# A nanobody interface on holo-[acyl-carrier-protein] synthase

The surface that this nanobody covers on the holo-[acyl-carrier-protein] synthase of Actinomyces is largely helical. Leucines and tyrosines give it a hydrophobic character, arginines add positive charge, and neighbouring loops contribute a valine and a tryptophan. All structures and outcomes described here are computed rather than measured, and real binding may differ.

The target sequence is: MIRAVGTDLVDIPRLEGYMDRVPGLRERLFTPAELAACQKRATSLGARLAAKEAVLKALGSAYAELGLDAPQGWEYQDIEVTSMPGTPPRLRLTGAAAMAARQAGIGHWHLSLAHDGGMAQAFVVAQADHVDNDDDLALSSQRSQARTKQQIRSLRPAL

The starting nanobody, a VHH of 124 residues, is: QVQLQESGGGLVQAGGSLKLSCTASGLTFKSYDLGWFRQIARKKREFVASITEGGSRINYLDSVKGRFIISRDDAKNTLYLQMNSLKPEDTAVYYCAAGRDSFFSDIEEFYMYWGQGTQVTVSS

A model of the two together, with the target as the first chain:
Amino acid sequence: MIRAVGTDLVDIPRLEGYMDRVPGLRERLFTPAELAACQKRATSLGARLAAKEAVLKALGSAYAELGLDAPQGWEYQDIEVTSMPGTPPRLRLTGAAAMAARQAGIGHWHLSLAHDGGMAQAFVVAQADHVDNDDDLALSSQRSQARTKQQIRSLRPAL
Amino acid sequence: QVQLQESGGGLVQAGGSLKLSCTASGLTFKSYDLGWFRQIARKKREFVASITEGGSRINYLDSVKGRFIISRDDAKNTLYLQMNSLKPEDTAVYYCAAGRDSFFSDIEEFYMYWGQGTQVTVSS
């Protein structure tokens, strides 16, 4: 079952300008693996930023459907776009972002990236984890034993 | 051209309250993320509070959480900062700012337009 969708657009030249002017911005927005995979190119990084923002939009929508406030405490590095030669890019969530997705019953993410005309786009689908929806009480017991990650206090809604 | 103007500053005793306002000419706040920054004497300007376009996300400097309340009234093109339980450490020049790309609310480079500042002085 689809829990939410998200999309976002990033102005690549504008992002490049910020990364050139703001020391440390690349490292605050992207993981070391993302920076290496993109060779710090603004086009490739722009697509990854769009993916992170699309995930945040999907999380915001999923929480709204549950009648909950948007999740908080996430970092942009919690939402990683992984890529390997010859394979499509994929999402890997960690930390507070992963906890937020799990609490919304999201078990799988689907991602598509595009860029053209100085813009980068991402589209994401958040797919339900069938077990999490049926076993909220059992999952809560497993989390107390498996050490639950801290809940995001304030997720940034996608623009 | 674009001009942001703060008002409502002044002298107040510790524990008191002030409400700052910021209005704009040549700019429609509705389309912008808005923020308050402050300059404590001989220190770098620091982030105080921000509110995104549409009001969906609000952030505060940790030391002001629970005491300060940011709000916006887009119909009046006005940004507010209600400051309660004021401390001498809150003495500063307070600046209104507007921008579109506030990925991190504490980074001044994401704010395109700035006011001239209003002095807030909190006496012991």
């Amino acid at each position: 079952m689809i829990r939410a969708v998200g999309t976002d657009l990033v102005d690549i030249p504008r992002l490049e300008g910020y990364m050139d002017r703001v020391p440390g911005l690349r490292e605050r927005l992207f993981t070391p693996a993302e920076l290496a995979a993109c060779q710090k190119r603004a086009t490739s990084l722009g697509a990854r930023l769009a993916a992170k923002e699309a995930v945040l939009k999907a999380l915001g929508s999923a929480y709204a459907e549950l009648g909950l406030d948007a999740p908080q405490g996430w970092e942009y590095q919690d939402i990683e776009v992984t890529s390997m030669p010859g394979t499509p890019p994929r999402l890997r969530l960690t930390g507070a972002a992963a906890m937020a997705a799990r609490q919304a019953g999201i078990g799988h993410w689907h991602l598509s990236l595009a860029h053209d005309g100085g813009m980068a786009q991402a589209f994401v689908v958040a797919q339900a984890d069938h077990v999490d929806n049926d076993d909220d009480l059992a999952l809560s017991s497993q989390r107390s034993q498996a050490r639950t990650k801290q809940q995001i206090r304030s997720l940034r809604p996608a623009l | 051209q674009v001009q942001l103007q703060e008002s409502g500053g002044g002298l107040v005793q510790a524990g008191g309250s002030l409400k700052l306002s910021c209005t704009a000419s040549g700019l429609t706040f509705k389309s912008y993320d808005l923020g308050w920054f402050r300059q404590i004497a001989r220190k770098k300007r620091e982030f105080v509070a921000s509110i995104t376009e549409g009001g969906s996300r609000i952030n505060y400097l940790d030391s002001v959480k629970g005491r300060f309340i940011i709000s916006r009234d887009d119909a009046k093109n006005t940004l507010y900062l209600q400051m309660n339980s004021l401390k001498p450490e809150d003495t500063a020049v307070y600046y209104c700012a507007a921008g579109r790309d506030s990925f991190f609310s504490d980074i001044e480079e994401f704010y395109m337009y700035w006011g001239q500042g209003t002095q807030v002085t909190v006496s012991s």

Residues are numbered sequentially along each chain, without an antibody numbering scheme. In the starting model, the binder makes most of its contacts through its third complementarity-determining region, CDR3, with a smaller contribution from CDR2. Each design introduces a mutation into the best sequence so far, called the incumbent, and is compared with it.

## Acidic and aromatic side chains of CDR3

The aspartate 101 to glycine variant is expected to bind more weakly than the incumbent. The binder's Asp101 rests against Arg14 and Tyr18 of the target, forming a salt bridge with the first and a hydrogen bond with the second. Glycine has no side chain for either interaction and also makes a loop more flexible. The variant cannot be placed reliably on the target, so this explanation is inferred from the original contacts.

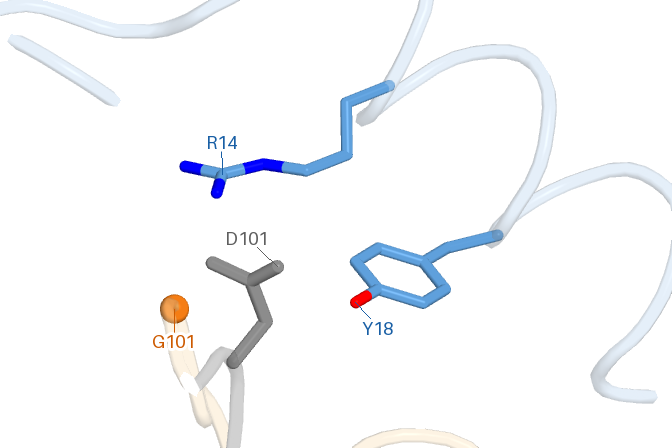
Aspartate 101 to glycine near target Arg14 and Tyr18, with the old side chain in gray, the new residue in orange and target residues in blue. The close-ups each come from a single predicted structure, whose polar contacts are dashed; the text goes by what most predictions agree on, which may be fewer bonds.

The glutamate 109 to glycine design behaves in the model as a compromised binder. Glu109 of CDR3 only grazes the target's Tyr18 and Val22, and the variant's binding geometry is uncertain, so contacts explain little. Added backbone freedom may unsettle the loop.

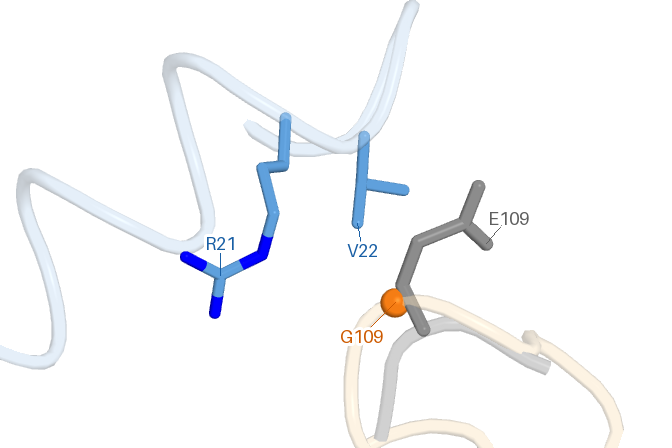
Glutamate 109 to glycine, with target Arg21 and Val22.

Mutating phenylalanine 104 to tryptophan lowers predicted affinity. In the incumbent, Phe104 lies against the target's Leu25, Arg28, Leu29 and Tyr76, a mostly hydrophobic setting that suits a phenyl ring. Tryptophan is also aromatic, but its larger ring system may not fit the same space. No dependable arrangement of the complex emerges to confirm this.

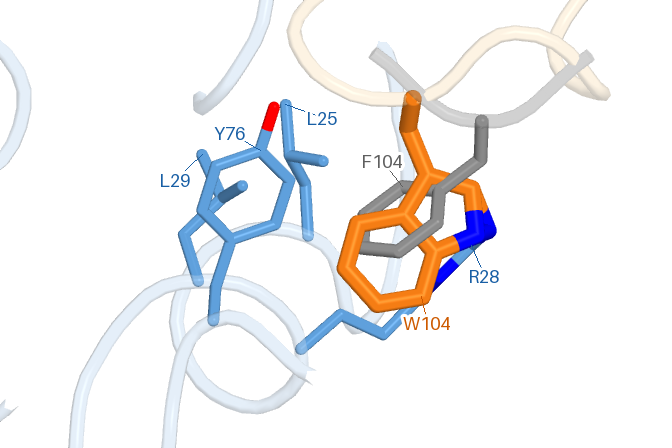
Phenylalanine 104 to tryptophan, with target Leu25, Arg28, Leu29 and Tyr76.

The phenylalanine 104 to asparagine variant is predicted to bind far more weakly than the incumbent. A short polar amide replaces the ring that covers the target's Leu25 and Leu29, and the binder's position becomes uncertain. Asparagine offers little nonpolar surface and is costly to remove from water, which plausibly accounts for the large loss.

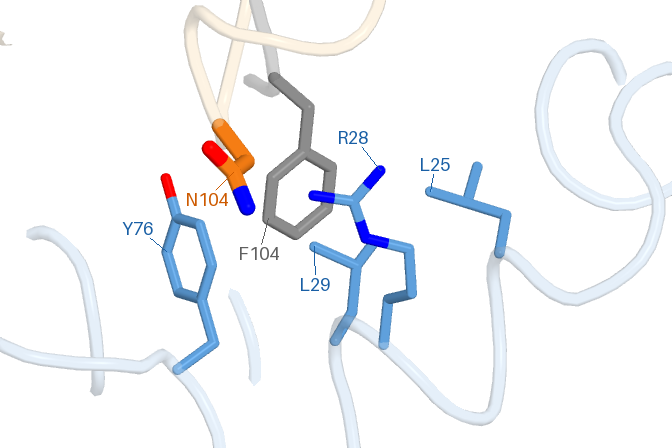
Phenylalanine 104 to asparagine beside target Leu25, Arg28, Leu29 and Tyr76.

The glutamate 109 to valine design is modelled as roughly equivalent to the incumbent. Where glutamate merely brushes the target's Tyr18 and Val22, valine packs against them, and the binder shifts. A branched hydrocarbon suits these neighbours, yet the closer contact brings no evident advantage. The result suggests that the charge at position 109 is dispensable. The starting sequence remains the incumbent.

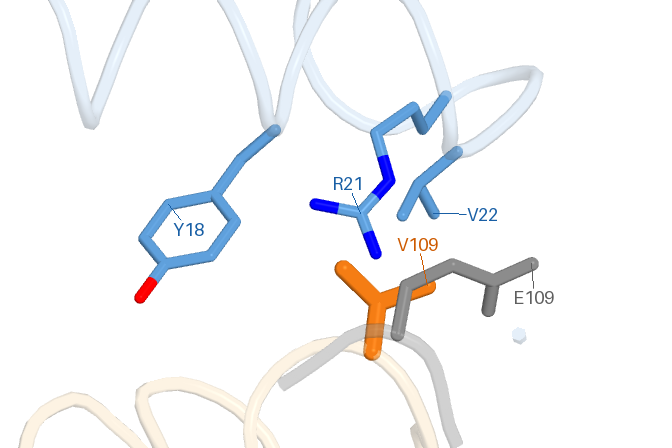
Glutamate 109 to valine, with target Tyr18, Arg21 and Val22.

## Contacts around target Trp74, Tyr18 and Arg28

Mutating arginine 57 to isoleucine compromises predicted affinity. This CDR2 arginine lies against the target's Trp74, a pairing in which a long chain and a flat, positive guanidinium group can both engage an aromatic face. Isoleucine is shorter and uncharged, and probably cannot reproduce that fit, although its own contacts remain unresolved.

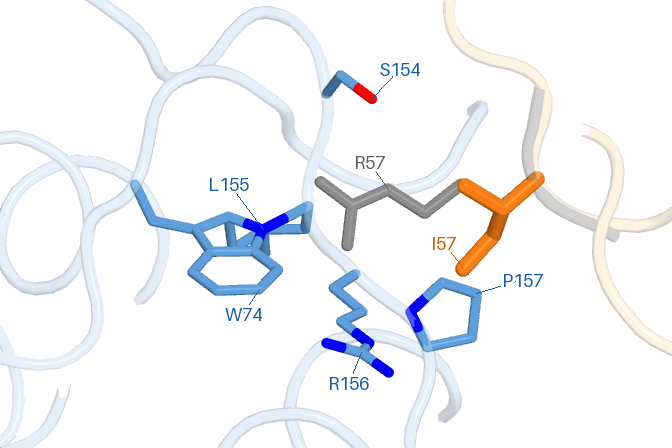
Arginine 57 to isoleucine, with the variant superimposed on the earlier design's pose, near target Trp74 and Ser154 to Pro157.

The phenylalanine 110 to tyrosine variant is expected to show much weaker binding than the incumbent. Phe110 of CDR3 sits against the target's Tyr18 and Leu25, whereas the variant has no trustworthy docked position. The only addition is a hydroxyl group, so a likely cause is crowding at the ring's tip or burial of a polar group without a partner.

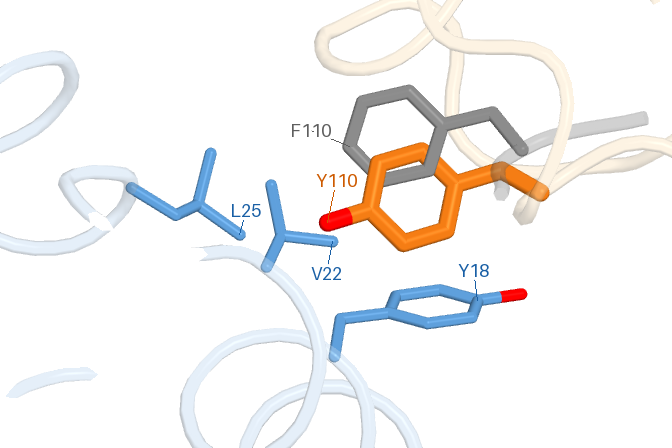
Phenylalanine 110 to tyrosine, with target Tyr18, Val22 and Leu25.

The arginine 57 to tyrosine design behaves as a poorer binder in the prediction. Tyrosine could in principle stack on the target's Trp74 in place of arginine, but no well-defined complex supports this. Since neither an aliphatic nor an aromatic replacement matches arginine, its charge or flexible reach may be what matters.

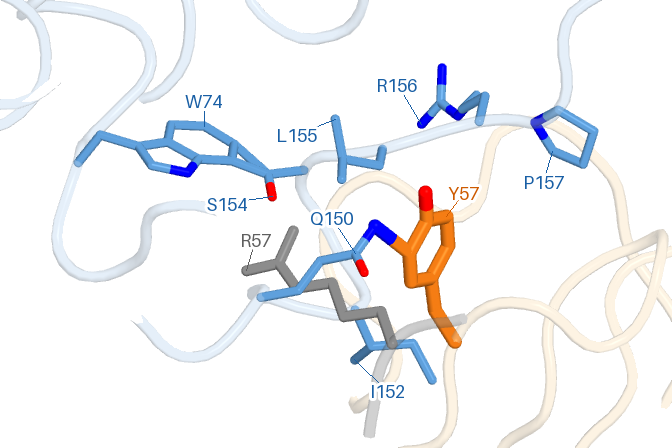
Arginine 57 to tyrosine, with target residues including Trp74, Gln150, Ile152 and Arg156.

Mutating aspartate 106 to serine sharply reduces computed affinity. Asp106 of CDR3 forms a salt bridge with the target's Arg28, which also contacts the binder's Phe104. Neutral serine cannot maintain the ion pair, and the model no longer places the binder with confidence. The bridge may therefore help to hold this part of the loop on the helix. The incumbent is still the starting sequence.

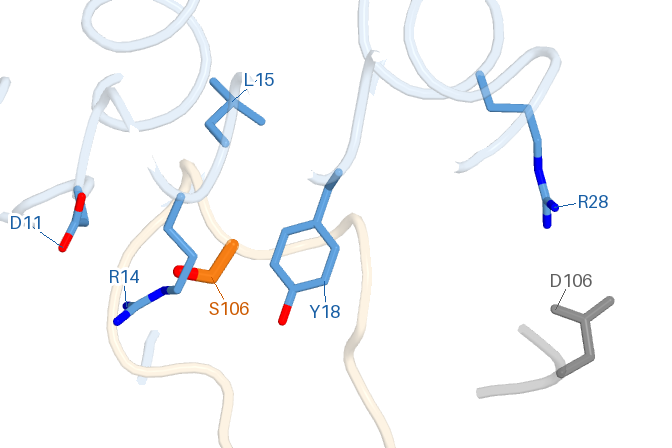
Aspartate 106 to serine, with the variant superimposed on the earlier design's pose and target Asp11, Arg14, Leu15, Tyr18 and Arg28 drawn.

## CDR3 against the target helices

The phenylalanine 103 to tyrosine variant is predicted to bind more strongly than the incumbent. Phe103 contacts the target's Tyr18, Leu49 and Tyr76. With tyrosine the binder shifts, and the ring retains Leu49 and Tyr76 while exchanging Tyr18 for Glu53. A hydroxyl may be welcome where hydrophobic surface borders a carboxylate, although the modelled contact is one of packing, with no hydrogen bond established. This design becomes the incumbent, and Tyr103 is carried forward.

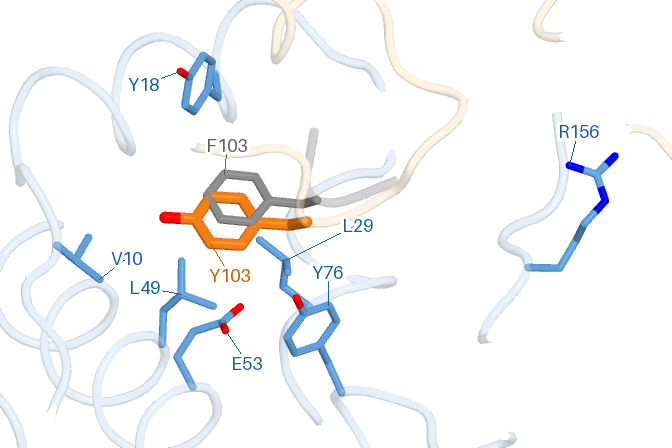
Phenylalanine 103 to tyrosine, with target residues including Tyr18, Leu29, Leu49, Glu53 and Tyr76.

The phenylalanine 104 to methionine design is modelled as a weaker binder than the new incumbent. Methionine keeps contact with the target's Arg28, Leu29 and Tyr76 but loses Leu25. The binder moves, bringing its Asn59 against the target's Leu159, which evidently does not compensate. A flexible hydrophobic chain seems to fill this site less completely than a phenyl ring, and Phe104 stays.

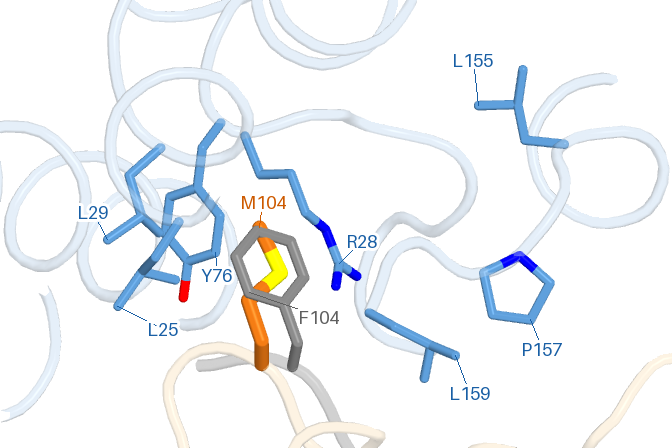
Phenylalanine 104 to methionine, with target residues including Leu25, Arg28, Leu29, Tyr76 and Leu159.

Mutating aspartate 101 to phenylalanine severely compromises predicted affinity. The salt bridge to target Arg14 and the hydrogen bond to target Tyr18 disappear, and the new ring finds no lasting partner. In the shifted complex the binder's Tyr103 gains target Tyr18, but its Glu109 leaves target Val22 and its Phe110 leaves target Leu25. Together with the glycine result, this suggests that the polar interactions of Asp101 help to position the wider loop.

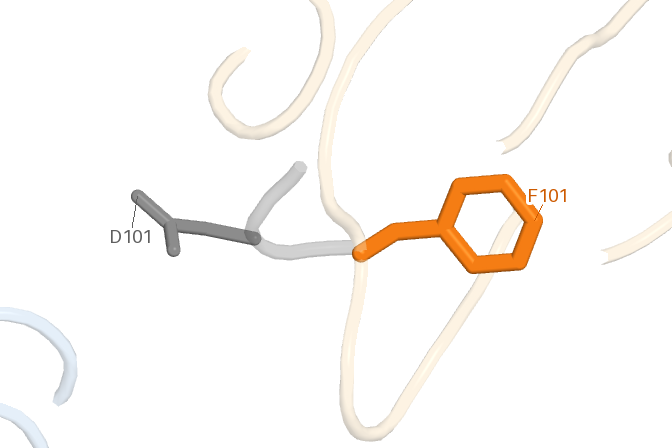
Aspartate 101 to phenylalanine, with the old binder superimposed on the new pose and no target residue near enough to draw.

## The CDR2 flank

The serine 56 to arginine variant is expected to bind on a par with the incumbent. Ser56 is linked to the target's Gln72 by a backbone hydrogen bond, whereas arginine only skims the target's Lys57 and Ala70. As the binder shifts, its Tyr103 picks up contact with target Tyr18. These changes may offset one another, and the mutation is not retained.

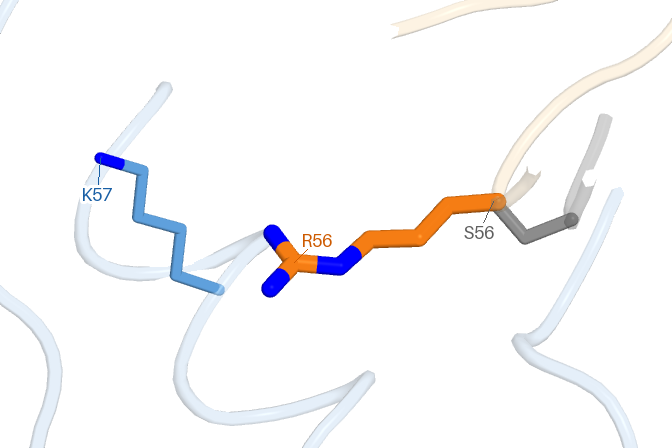
Serine 56 to arginine, with target Lys57.

The asparagine 59 to glutamate design behaves in the model much as the incumbent does. Neither side chain holds a persistent contact with the target, although the binder's placement changes. The added negative charge appears to find no partner, and Asn59 is kept.

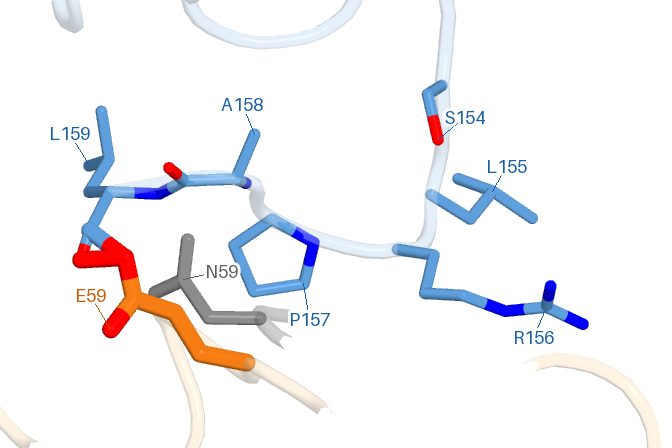
Asparagine 59 to glutamate, with the target segment from Ser154 to Leu159.

## The middle of CDR3

Mutating serine 102 to threonine boosts predicted affinity. Neither residue touches the target consistently, so direct contacts do not explain the gain. The binder does shift, and one possibility is that threonine, which branches close to the backbone, favors a useful loop shape between Asp101 and Tyr103. The design carrying both Thr102 and Tyr103 becomes the incumbent.

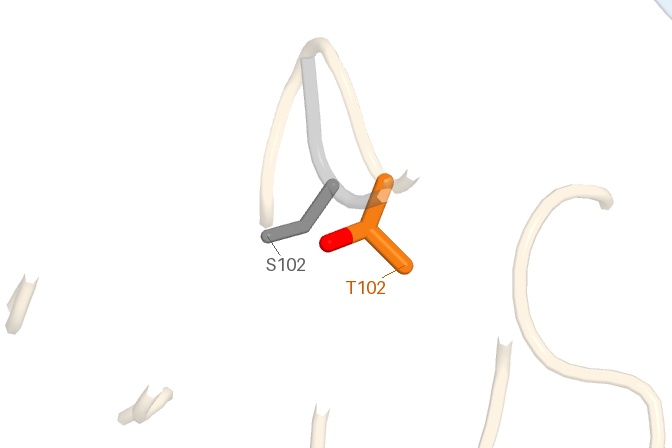
Serine 102 to threonine, with no target residue close enough to be shown.

Made in this background, the phenylalanine 104 to methionine variant is predicted to bind far more weakly than the incumbent. Methionine again retains the target's Arg28, Leu29 and Tyr76 while losing Leu25, and now the binder's Tyr103 also loses contact with target Leu29. The adjacent rings may support each other's packing, which could explain the larger penalty here. The mutation is discarded.

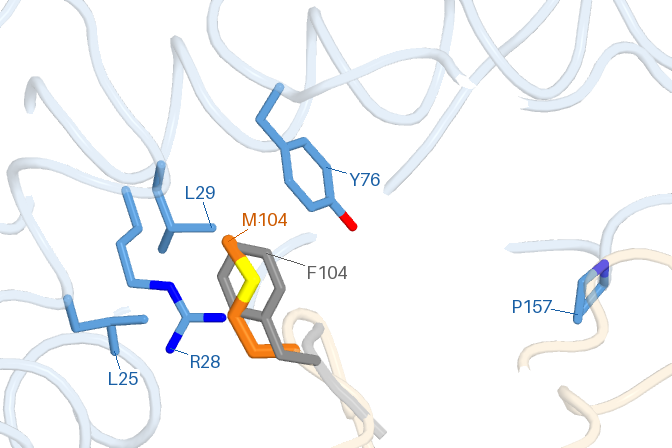
Phenylalanine 104 to methionine, with target Leu25, Arg28, Leu29, Tyr76 and Pro157.

## The interface as a whole

The best design combines serine 102 to threonine with phenylalanine 103 to tyrosine. It is predicted to be a far better binder than the starting nanobody, though confidence in its modelled interface is moderate.

Its sequence is: QVQLQESGGGLVQAGGSLKLSCTASGLTFKSYDLGWFRQIARKKREFVASITEGGSRINYLDSVKGRFIISRDDAKNTLYLQMNSLKPEDTAVYYCAAGRDTYFSDIEEFYMYWGQGTQVTVSS

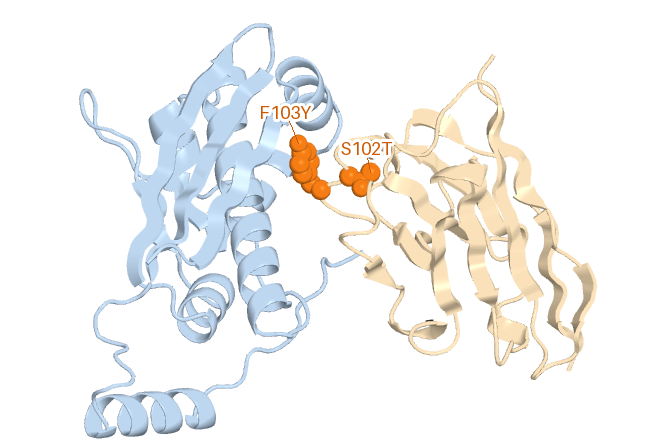
The final complex, with the target in pale blue, the binder in pale orange and the mutated side chains, Thr102 and Tyr103, as orange spheres.

The predictions favor a binder that covers the target's hydrophobic helical surface with closely fitted CDR3 rings. Phenylalanine is preferred at position 104, against target Leu25, Arg28, Leu29 and Tyr76, and at position 110, against target Tyr18 and Leu25. Tyrosine is preferred at position 103, where it finally lies against target Tyr18, Leu29, Leu49 and Tyr76. Its earlier contact with target Glu53 does not persist, so the reason for that preference remains tentative. The binder's Ile107, which is untested, and Glu109 extend the packing to target Val22.

Around these rings, the predictions favor complementary charges: aspartates at binder positions 101 and 106, which in the starting model pair with target Arg14 and Arg28. The Asp106 bridge is not among the final contacts, so its support comes from the starting background. Arginine is favored at position 57, where it keeps its contact with target Trp74 and now forms a salt bridge with target Glu53. The charge match is imperfect, since the binder's Arg100 lies against the like-charged target Arg14 while making a backbone hydrogen bond with target Tyr18. Threonine is favored over serine at position 102, possibly for its effect on loop shape.

The same predictions argue against a larger, polar or more flexible side chain at position 104, a ring hydroxyl at 110, glycine at 109, and neutral replacements at 57, 101 or 106. Arginine at 56, glutamate at 59 and valine at 109 are tolerated but offer no expected gain.